The starting design is an antibody Fv directed at a DUF4224 domain-containing protein from Solimonas.

Target sequence: MFLTDEEIESLTRKKQHAAQARALDAIGLKYAMRGDGSLVVLHSAVEALLNPDTKRKPKPAIPEPNWDAIR

Starting design: VH: QVQLQESGPGLVKPSETLSVTCTVSGGSVISLYYEWGWIRQPPGKGLEWIGSILGGELVDYNPSLKSRVTISVDTSKNQFSLKLSSVTAADTAVYYCARYPLVWKGGGADEDHDYEEHWGQGTLVTVSS VL: DIQMTQSPSTLSASVGDSVTITCRASQSISSNLAWYQQKPGKAPKLLIYKASNLESGVPSRFSGSGSGTEFTLTISSLQPDDFATYYCQQEHKLPYTFGQGTKLEIK

Predicted starting complex, target first:
């Protein structure tokens, strides 16, 4: 379901979490940040980015968090 | 409205495995919008974070407990559980489960969801001969 | 592990007073600090997240400030319901450690 730390490093070509987050932002990939700064990336998000189905039924997007409520 | 309820054995013998279960209602334990955590508090003492699980799969553990702790999900019962092996009297505590909102970045259509942190009421587990 | 040290350990005050509780981190945690309230026999309740943000439903007389290594929780115009034990928790780096607590007692 989730990319491993090694897969995230390979995808972003960065070792530091902040640099990884900036790389994911730049390519438009959705991700979450855990409390320790580590990232959560779905395999399905990477697959959708690399192989967009132009005739697909839209998947529900992961909701944007309430910035004031989220840690 | 999400609710969390711990259930545990009350009493565990030293060297055995402590097991506590959190039953979740009003939400899915495998929701990607939340992490599900365990925290404990020895009687009259402070709080210690034990670990968390996301999506029934991705775990984080307190390094001090990592060799003895397992957190898992039972999707069919909408529960997540804590197992702590080789217990001693030092493991006597009130055990709490909690739901933490997870921060996602990137856009799309939102679904309604609760961004509040929720805790169960706690269950005391005593380790005694 | 990041150690969190609260002061004072016990604080006596009267209804209507304003009080300040301090939490110090052994290393920088940026603004990744939460404040909890706990009453006897009850679970902790989140008051403040990310050092200064009020959780939903928490009265505005609670406020938090600080960054780096030093943080404060201020409770203005104390109410009877505010007499409890308060904990800080860092959420910057695993494990997410708590302070030892500050017991706020009625004078």
């Amino acid at each position: 379901m989730f990319l491993t730390d090694e897969e995230i490093e390979s995808l972003t070509r960065k070792k530091q979490h902040a640099a990884q987050a900036r790389a994911l932002d730049a390519i438009g990939l959705k991700y979450a940040m855990r409390g320790d700064g580590s990232l959560v990336v779905l395999h399905s998000a990477v697959e959708a980015l690399l192989n967009p189905d132009t005739k697909r039924k839209p998947k529900p997007a992961i909701p944007e968090p309430n910035w004031d409520a989220i840690r | 409205q999400v609710q969390l309820q711990e259930s545990g054995p009350g009493l565990v013998k030293p060297s055995e495995t402590l097991s506590v279960t959190c039953t979740v209602s009003g939400g899915s334990v495998i929701s990607l919008y939340y992490e599900w955590g365990w925290i404990r508090q020895p009687p009259g003492k402070g709080l210690e974070w034990i670990g968390s699980i996301l999506g029934g799969e991705l775990v984080d553990y307190n390094p001090s407990l990592k060799s003895r702790v397992t957190i898992s999900v039972d999707t069919s019962k909408n529960q997540f559980s804590l197992k702590l092996s080789s217990v001693t009297a030092a493991d006597t505590a009130v055990y709490y489960c909690a739901r933490y909102p997870l921060v996602w970045k990137g856009g799309g259509a939102d679904e309604d969801h609760d961004y509040e942190e929720h805790w169960g009421q706690g269950t005391l587990v005593t380790v005694s001969s | 592990d990041i150690q969190m040290t609260q002061s004072p350990s016990t604080l006596s005050a009267s209804v209507g007073d304003s009080v300040t509780i301090t939490c110090r981190a052994s290393q920088s945690i940026s603004s990744n600090l939460a404040w909890y309230q706990q009453k006897p026999g009850k679970a902790p309740k989140l008051l403040i997240y990310k050092a200064s943000n009020l959780e939903s439903g928490v009265p505005s007389r609670f406020s938090g400030s600080g960054s780096g290594t030093e943080f404060t929780l201020t409770i203005s115009s104390l109410q009877p319901d505010d007499f409890a034990t308060y904990y800080c928790q860092q959420e910057h780096k695993l494990p997410y450690t708590f302070g030892q607590g500050t017991k706020l007692e009625i004078k």

Residues are numbered sequentially along each chain, not by an antibody convention. The third heavy-chain loop, CDR-H3, lies against target Tyr31 and Ala32 and reaches the target's C-terminal tail. Heavy-chain Leu32, Leu54 and Leu58 gather around target Phe2, while heavy-chain Glu35 and Asp60 form salt bridges with target Arg34. The light chain meets the tail and the loop at target Gly35 and Asp36.

All structures and binding changes described here are computational predictions, not observations. Each step makes two swaps in the baseline, the best design so far, so an outcome belongs to the pair.

The first step combines heavy-chain Trp104Met and Gly108Trp. The tryptophan rests on target Tyr31, Ala32, Leu42, Ile62 and Pro65, while the glycine grazes target Lys30. The pair is computed to be unfavorable, and the baseline stands. No reliable pose emerges. Methionine may cover too little of the broad surface under the ring, or the bulk at 108 may disturb the loop.

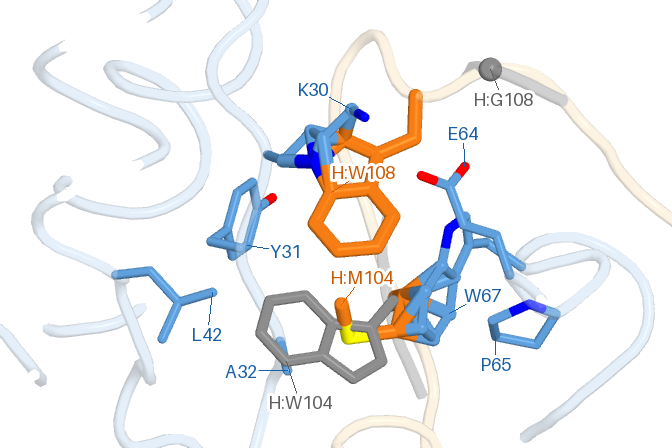
Heavy-chain Trp104Met and Gly108Trp near target Lys30, Tyr31, Ala32 and Leu42, with old side chains gray, new ones orange and target residues blue. Dashes in these pictures mark polar contacts in a single prediction; the text counts only contacts that most of the models share.

Step two makes heavy-chain Gly106Ser and Glu116Lys. The glycine only brushes target Lys30, and the glutamate has no lasting contact. These swaps are predicted to boost binding and enter the baseline. Ser106 skims target Gly28, and Lys116 stays out of contact. The binder shifts, giving up its Glu35 salt bridge but gaining backbone hydrogen bonds from heavy-chain Val59 to target Arg34 and from heavy-chain Gly108 to target Asp25. The benefit may come indirectly, through loop shape.

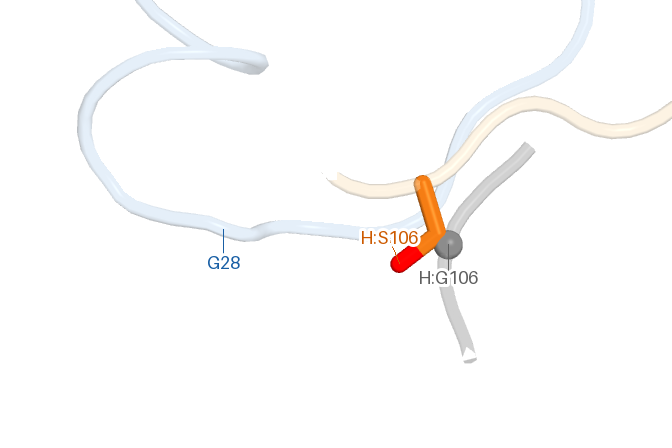
Heavy-chain Gly106Ser beside target Gly28, with the old binder laid onto the new pose.

Next come heavy-chain Trp104Phe and Lys105Val. Trp104 now covers target Lys30, Tyr31, Ala32 and Val40, and Lys105 lies against target Tyr31, pairing with it backbone to backbone. By the model, this variant is far less likely to bind, and it is dropped. It has no dependable pose. A smaller ring may underfill the site, and a branched valine may crowd the backbone pairing.

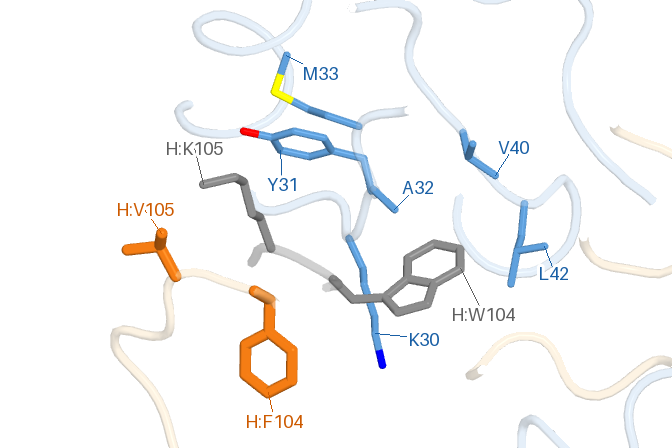
Heavy-chain Trp104Phe and Lys105Val, laid onto the earlier pose near target Lys30 to Met33, Val40 and Leu42.

Step four moves to CDR-H2 with heavy-chain Leu58Phe and Val59Met. The leucine nestles among target Phe2, Arg34 and Val40, and the valine's backbone bonds to Arg34. The change is expected to hurt greatly and is not kept. The model cannot place the binder with confidence, but a rigid phenyl ring could be too large for a space that suits leucine.

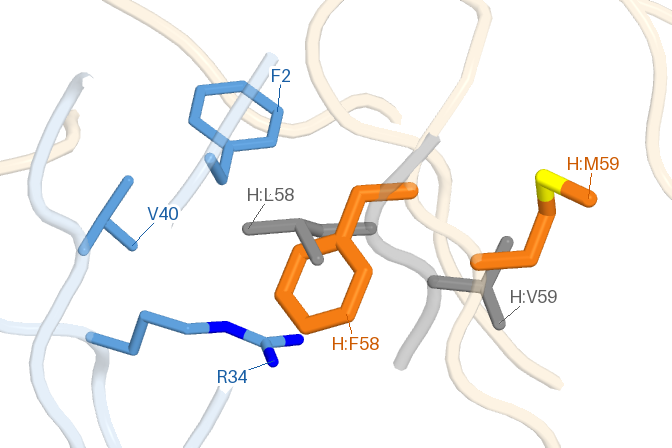
Heavy-chain Leu58Phe and Val59Met with target Phe2, Arg34 and Val40.

Step five tries heavy-chain Leu32Ile and light-chain Leu94Val. The first leucine touches target Met1, Phe2, Leu42 and Trp67, and the second meets target Gly35 and Asp36. The result is computed to be favorable and becomes the baseline. Ile32 keeps Phe2 and Leu42. Val94 keeps both its neighbors and adds a backbone hydrogen bond with Gly35, perhaps because a shorter side chain lets the main chains approach. Heavy-chain Tyr33 also gains a hydrogen bond to target Lys30.

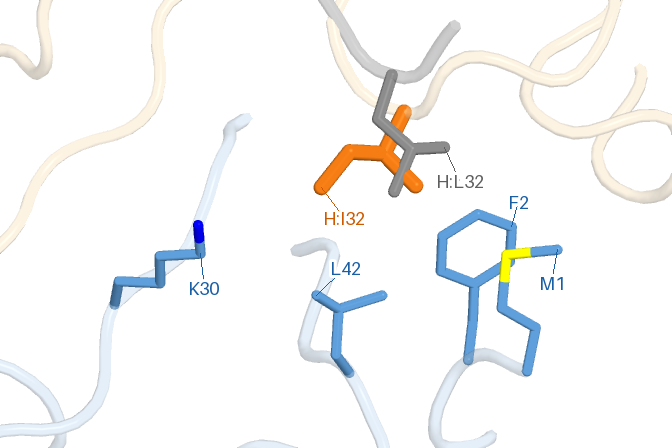
Heavy-chain Leu32Ile near target Met1, Phe2, Lys30 and Leu42, with the old binder laid onto the new pose.

In step six, heavy-chain Val59Thr and Lys105Tyr replace the residues whose backbones bond to target Arg34 and Tyr31, respectively. Predicted binding is about the same, so the baseline holds. Both bonds survive, and the tyrosine extends to target Met33, Pro65 and Asn66. Heavy-chain Ser106 gains a hydrogen bond to target Asp25, but the shifted pose loses contacts with target Lys30 and Arg34, which may cancel the gains.

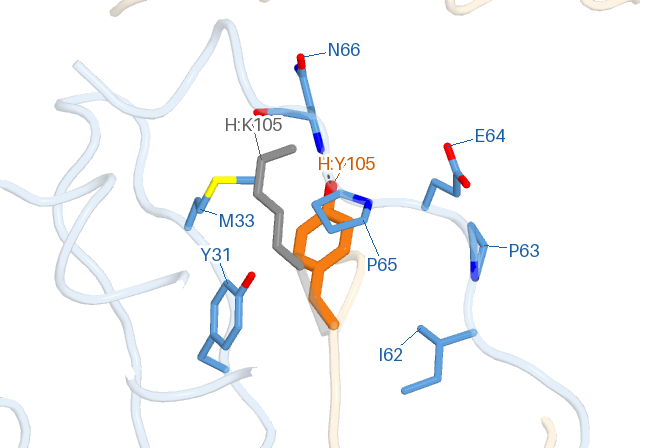
Heavy-chain Lys105Tyr among target Tyr31, Met33 and Ile62 to Asn66.

Step seven pairs heavy-chain Val103Thr with Trp104Met. The valine lightly touches target Tyr31 to Met33, while the tryptophan spans target Lys30, Tyr31, Ala32, Val40 and Leu42. The swaps are predicted to diminish binding sharply and are discarded. Thr103 gains a backbone bond with Met33, but Met104 reaches neither Val40 nor Leu42. Three variants lacking Trp104 have now fared worse, suggesting that this hydrophobic patch needs the large indole ring.

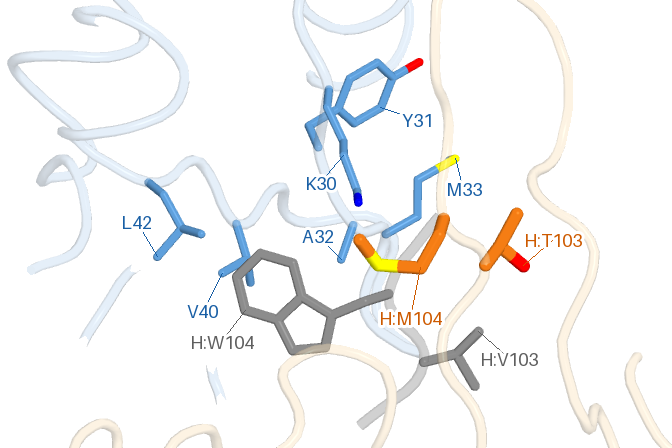
Heavy-chain Val103Thr and Trp104Met against target Lys30 to Met33, Val40 and Leu42.

Heavy-chain Glu57Asn and His113Tyr make up step eight. The glutamate leans on target Phe2, and the histidine has no steady partner. The variant is much less likely to bind, by the model, and is set aside. The shorter Asn57 scarcely reaches Phe2, and Tyr113 finds no partner either. The binder moves, losing contacts with target Lys30 and the backbone bond to target Gly35. Poorer cover for Phe2 may contribute.

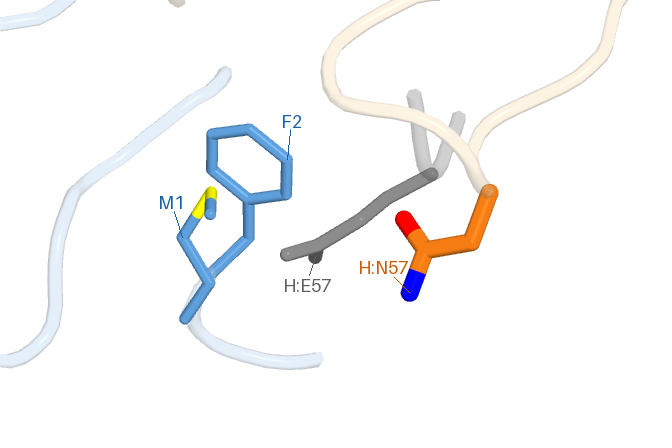
Heavy-chain Glu57Asn beside target Met1 and Phe2.

Step nine introduces heavy-chain Leu58Arg and reverses an earlier swap with Ser106Gly. The leucine contacts target Phe2, Arg34 and Val40, and the serine rests on target Lys30. The combination is expected to hurt, leaving the baseline unchanged. Arg58 forms a salt bridge with target Asp5 and bonds to the backbone of target Leu39, but it leaves Val40 and brings positive charge close to Arg34. Gly106 makes only faint contact. The new polar bonds apparently fail to repay the repulsion and lost packing.

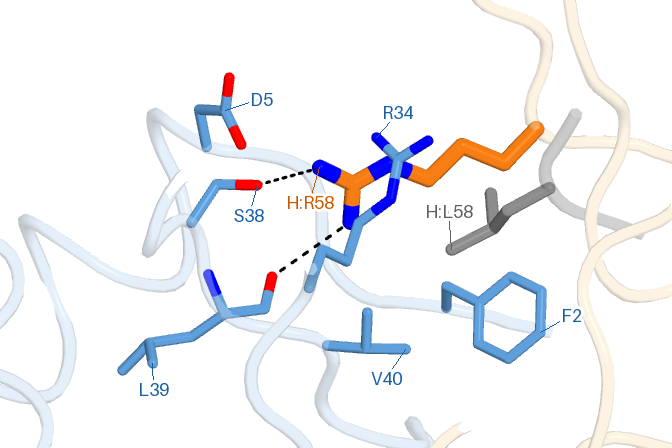
Heavy-chain Leu58Arg among target Phe2, Asp5, Arg34 and Val40.

Step ten restores a leucine with heavy-chain Ile32Leu and adds heavy-chain Gly55Gln. The isoleucine sits on target Phe2 and Leu42, and the glycine grazes target Met1 and Phe2. This pair is computed to be strongly unfavorable and is rejected. Leu32 retains the same partners and Gln55 meets Phe2, yet heavy-chain Leu58 loses target Val40 and heavy-chain Tyr33 loses its bond to target Lys30. CDR-H2 may need glycine's small size or flexibility.

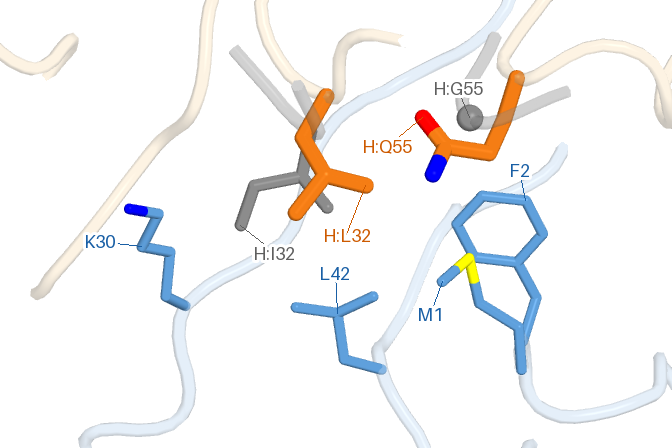
Heavy-chain Ile32Leu and Gly55Gln near target Met1, Phe2, Lys30 and Leu42.

In step eleven, heavy-chain Lys105Pro replaces the backbone partner of target Tyr31, and light-chain Lys93Gly removes a side chain that brushes target Gly35. A large loss of binding is predicted, and neither swap is retained. No trustworthy pose results. Proline lacks an amide hydrogen and restricts the main chain, so it probably disrupts the pairing with Tyr31.

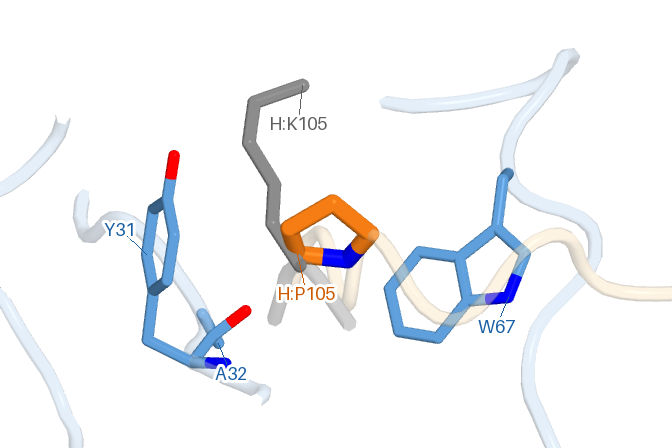
Heavy-chain Lys105Pro near target Tyr31, Ala32 and Trp67.

Step twelve returns to heavy-chain Lys105Tyr, now with heavy-chain Gly108Pro. The lysine still pairs with target Tyr31, and the glycine barely reaches target Asp25. Together they are expected to help, and both join the baseline. In a shifted pose, Tyr105 preserves the backbone bond and adds packing on target Met33 and Pro65, while Pro108 makes only light contact. Heavy-chain Ser106 bonds to Asp25, and heavy-chain Asp110 takes over from Glu111 in a salt bridge with target Lys30. Since Tyr105 brought no net gain alongside Thr59, its partner seems to matter; proline may stiffen the loop in a useful shape.

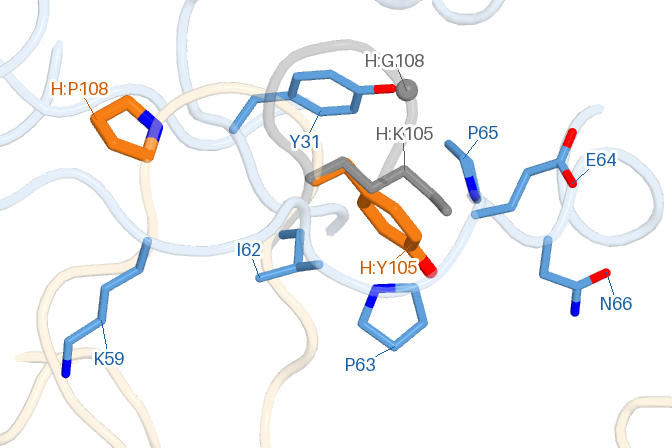
Heavy-chain Lys105Tyr and Gly108Pro near target Tyr31, Lys59 and Ile62 to Asn66, with the old binder laid onto the new pose.

Step thirteen makes heavy-chain Tyr100Lys and light-chain Glu91Gln. Both old residues met target Arg71 at the start, but neither has a steady contact now. The variant is more likely to bind, by the model, and becomes the baseline. The new side chains also stay clear of the target, although light-chain His92 gains a hydrogen bond to target Asn66 and packs against target Asp68. The effect is presumably indirect, and the contacts do not reveal its cause.

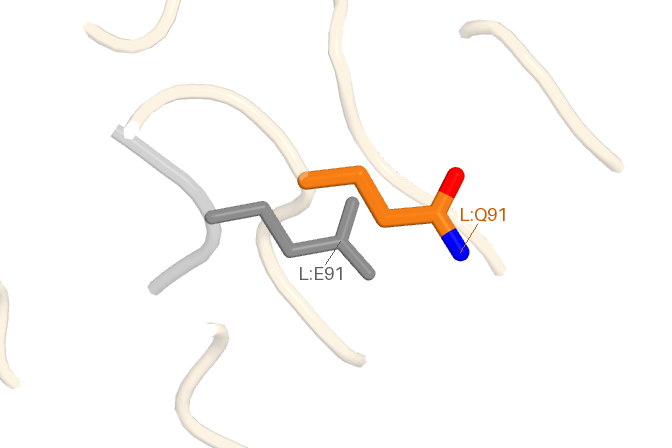
Light-chain Glu91Gln, with no target residue close enough to be drawn.

Light-chain Ser30Gly and His92Phe follow. The serine skims target Asn66 and Asp68, and the histidine bonds to Asn66 while lying against target Asp68 and Ala69. The outcome is computed to be roughly neutral, and the baseline remains. Gly30 loses touch, and Phe92 keeps the packing without the hydrogen bond, suggesting that this bond is dispensable.

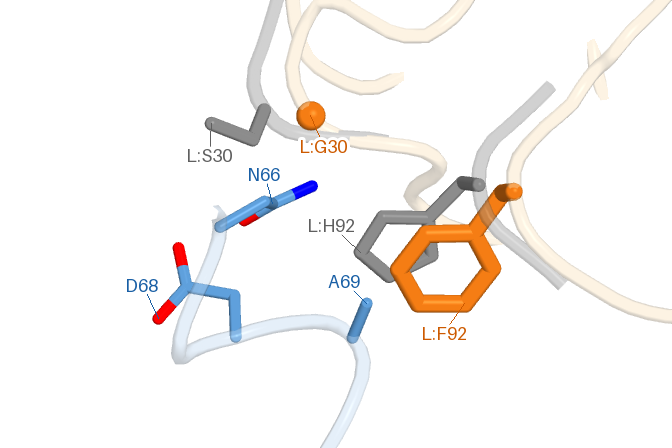
Light-chain Ser30Gly and His92Phe beside target Asn66, Asp68 and Ala69.

Step fifteen makes heavy-chain Leu54Val and Ser106Thr. The leucine rests on target Val40, and the serine bonds to target Asp25 and Lys59 while touching target Tyr31. The swaps are predicted to diminish binding and are not adopted. Val54 no longer reaches Val40. Thr106 keeps the Asp25 bond but trades Tyr31 and Lys59 for target Gly28 and Leu29. Either the shorter hydrophobe or the added methyl group could be responsible.

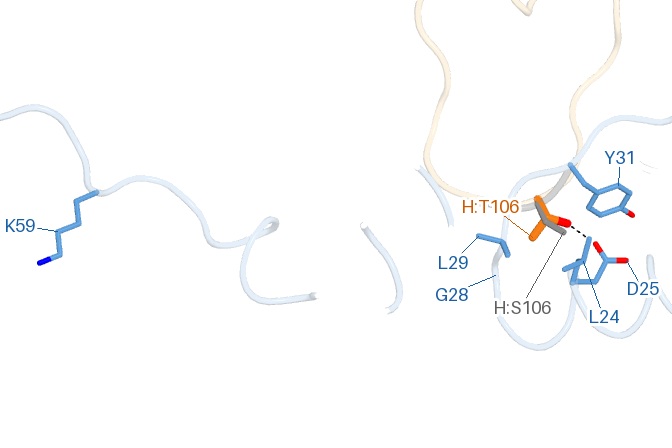
Heavy-chain Ser106Thr among target Asp25, Gly28, Leu29, Tyr31 and Lys59.

The best design is therefore the one from step thirteen. It has a confidently modelled interface and is far more likely to bind than the start, by the model. It carries heavy-chain Leu32Ile, Tyr100Lys, Lys105Tyr, Gly106Ser, Gly108Pro and Glu116Lys, with light-chain Glu91Gln and Leu94Val.

Final design: VH: QVQLQESGPGLVKPSETLSVTCTVSGGSVISIYYEWGWIRQPPGKGLEWIGSILGGELVDYNPSLKSRVTISVDTSKNQFSLKLSSVTAADTAVYYCARKPLVWYSGPADEDHDYKEHWGQGTLVTVSS VL: DIQMTQSPSTLSASVGDSVTITCRASQSISSNLAWYQQKPGKAPKLLIYKASNLESGVPSRFSGSGSGTEFTLTISSLQPDDFATYYCQQQHKVPYTFGQGTKLEIK

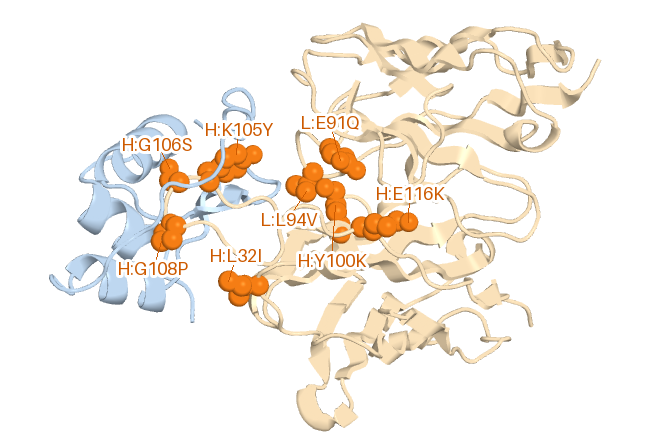
The final complex, with the target pale blue, the binder pale orange and side chains that differ from the start as orange spheres.

For this target, the predictions favor a CDR-H3 that follows the strand around target Tyr31. Heavy-chain position 104 suits tryptophan, broad enough to reach target Val40 and Leu42. Position 105 needs a backbone able to pair with Tyr31, and tyrosine there, accompanied by Pro108, also packs against the target's tail. A small hydroxyl side chain at 106 meets target Asp25.

Around target Phe2, Val40 and Leu42, the favored side chains are aliphatic: heavy-chain Ile32, Leu54 and Leu58, with Gly55 and Glu57 left in place. Acidic heavy-chain Asp60 and Asp110 complement target Arg34 and Lys30, and a compact light-chain Val94 accompanies backbone pairing with target Gly35. With the caution that every swap was tested in a pair, the predictions argue against smaller heavy-chain residues at 54, 57 or 104, proline at 105, glutamine at 55, and a ring or positive charge at 58.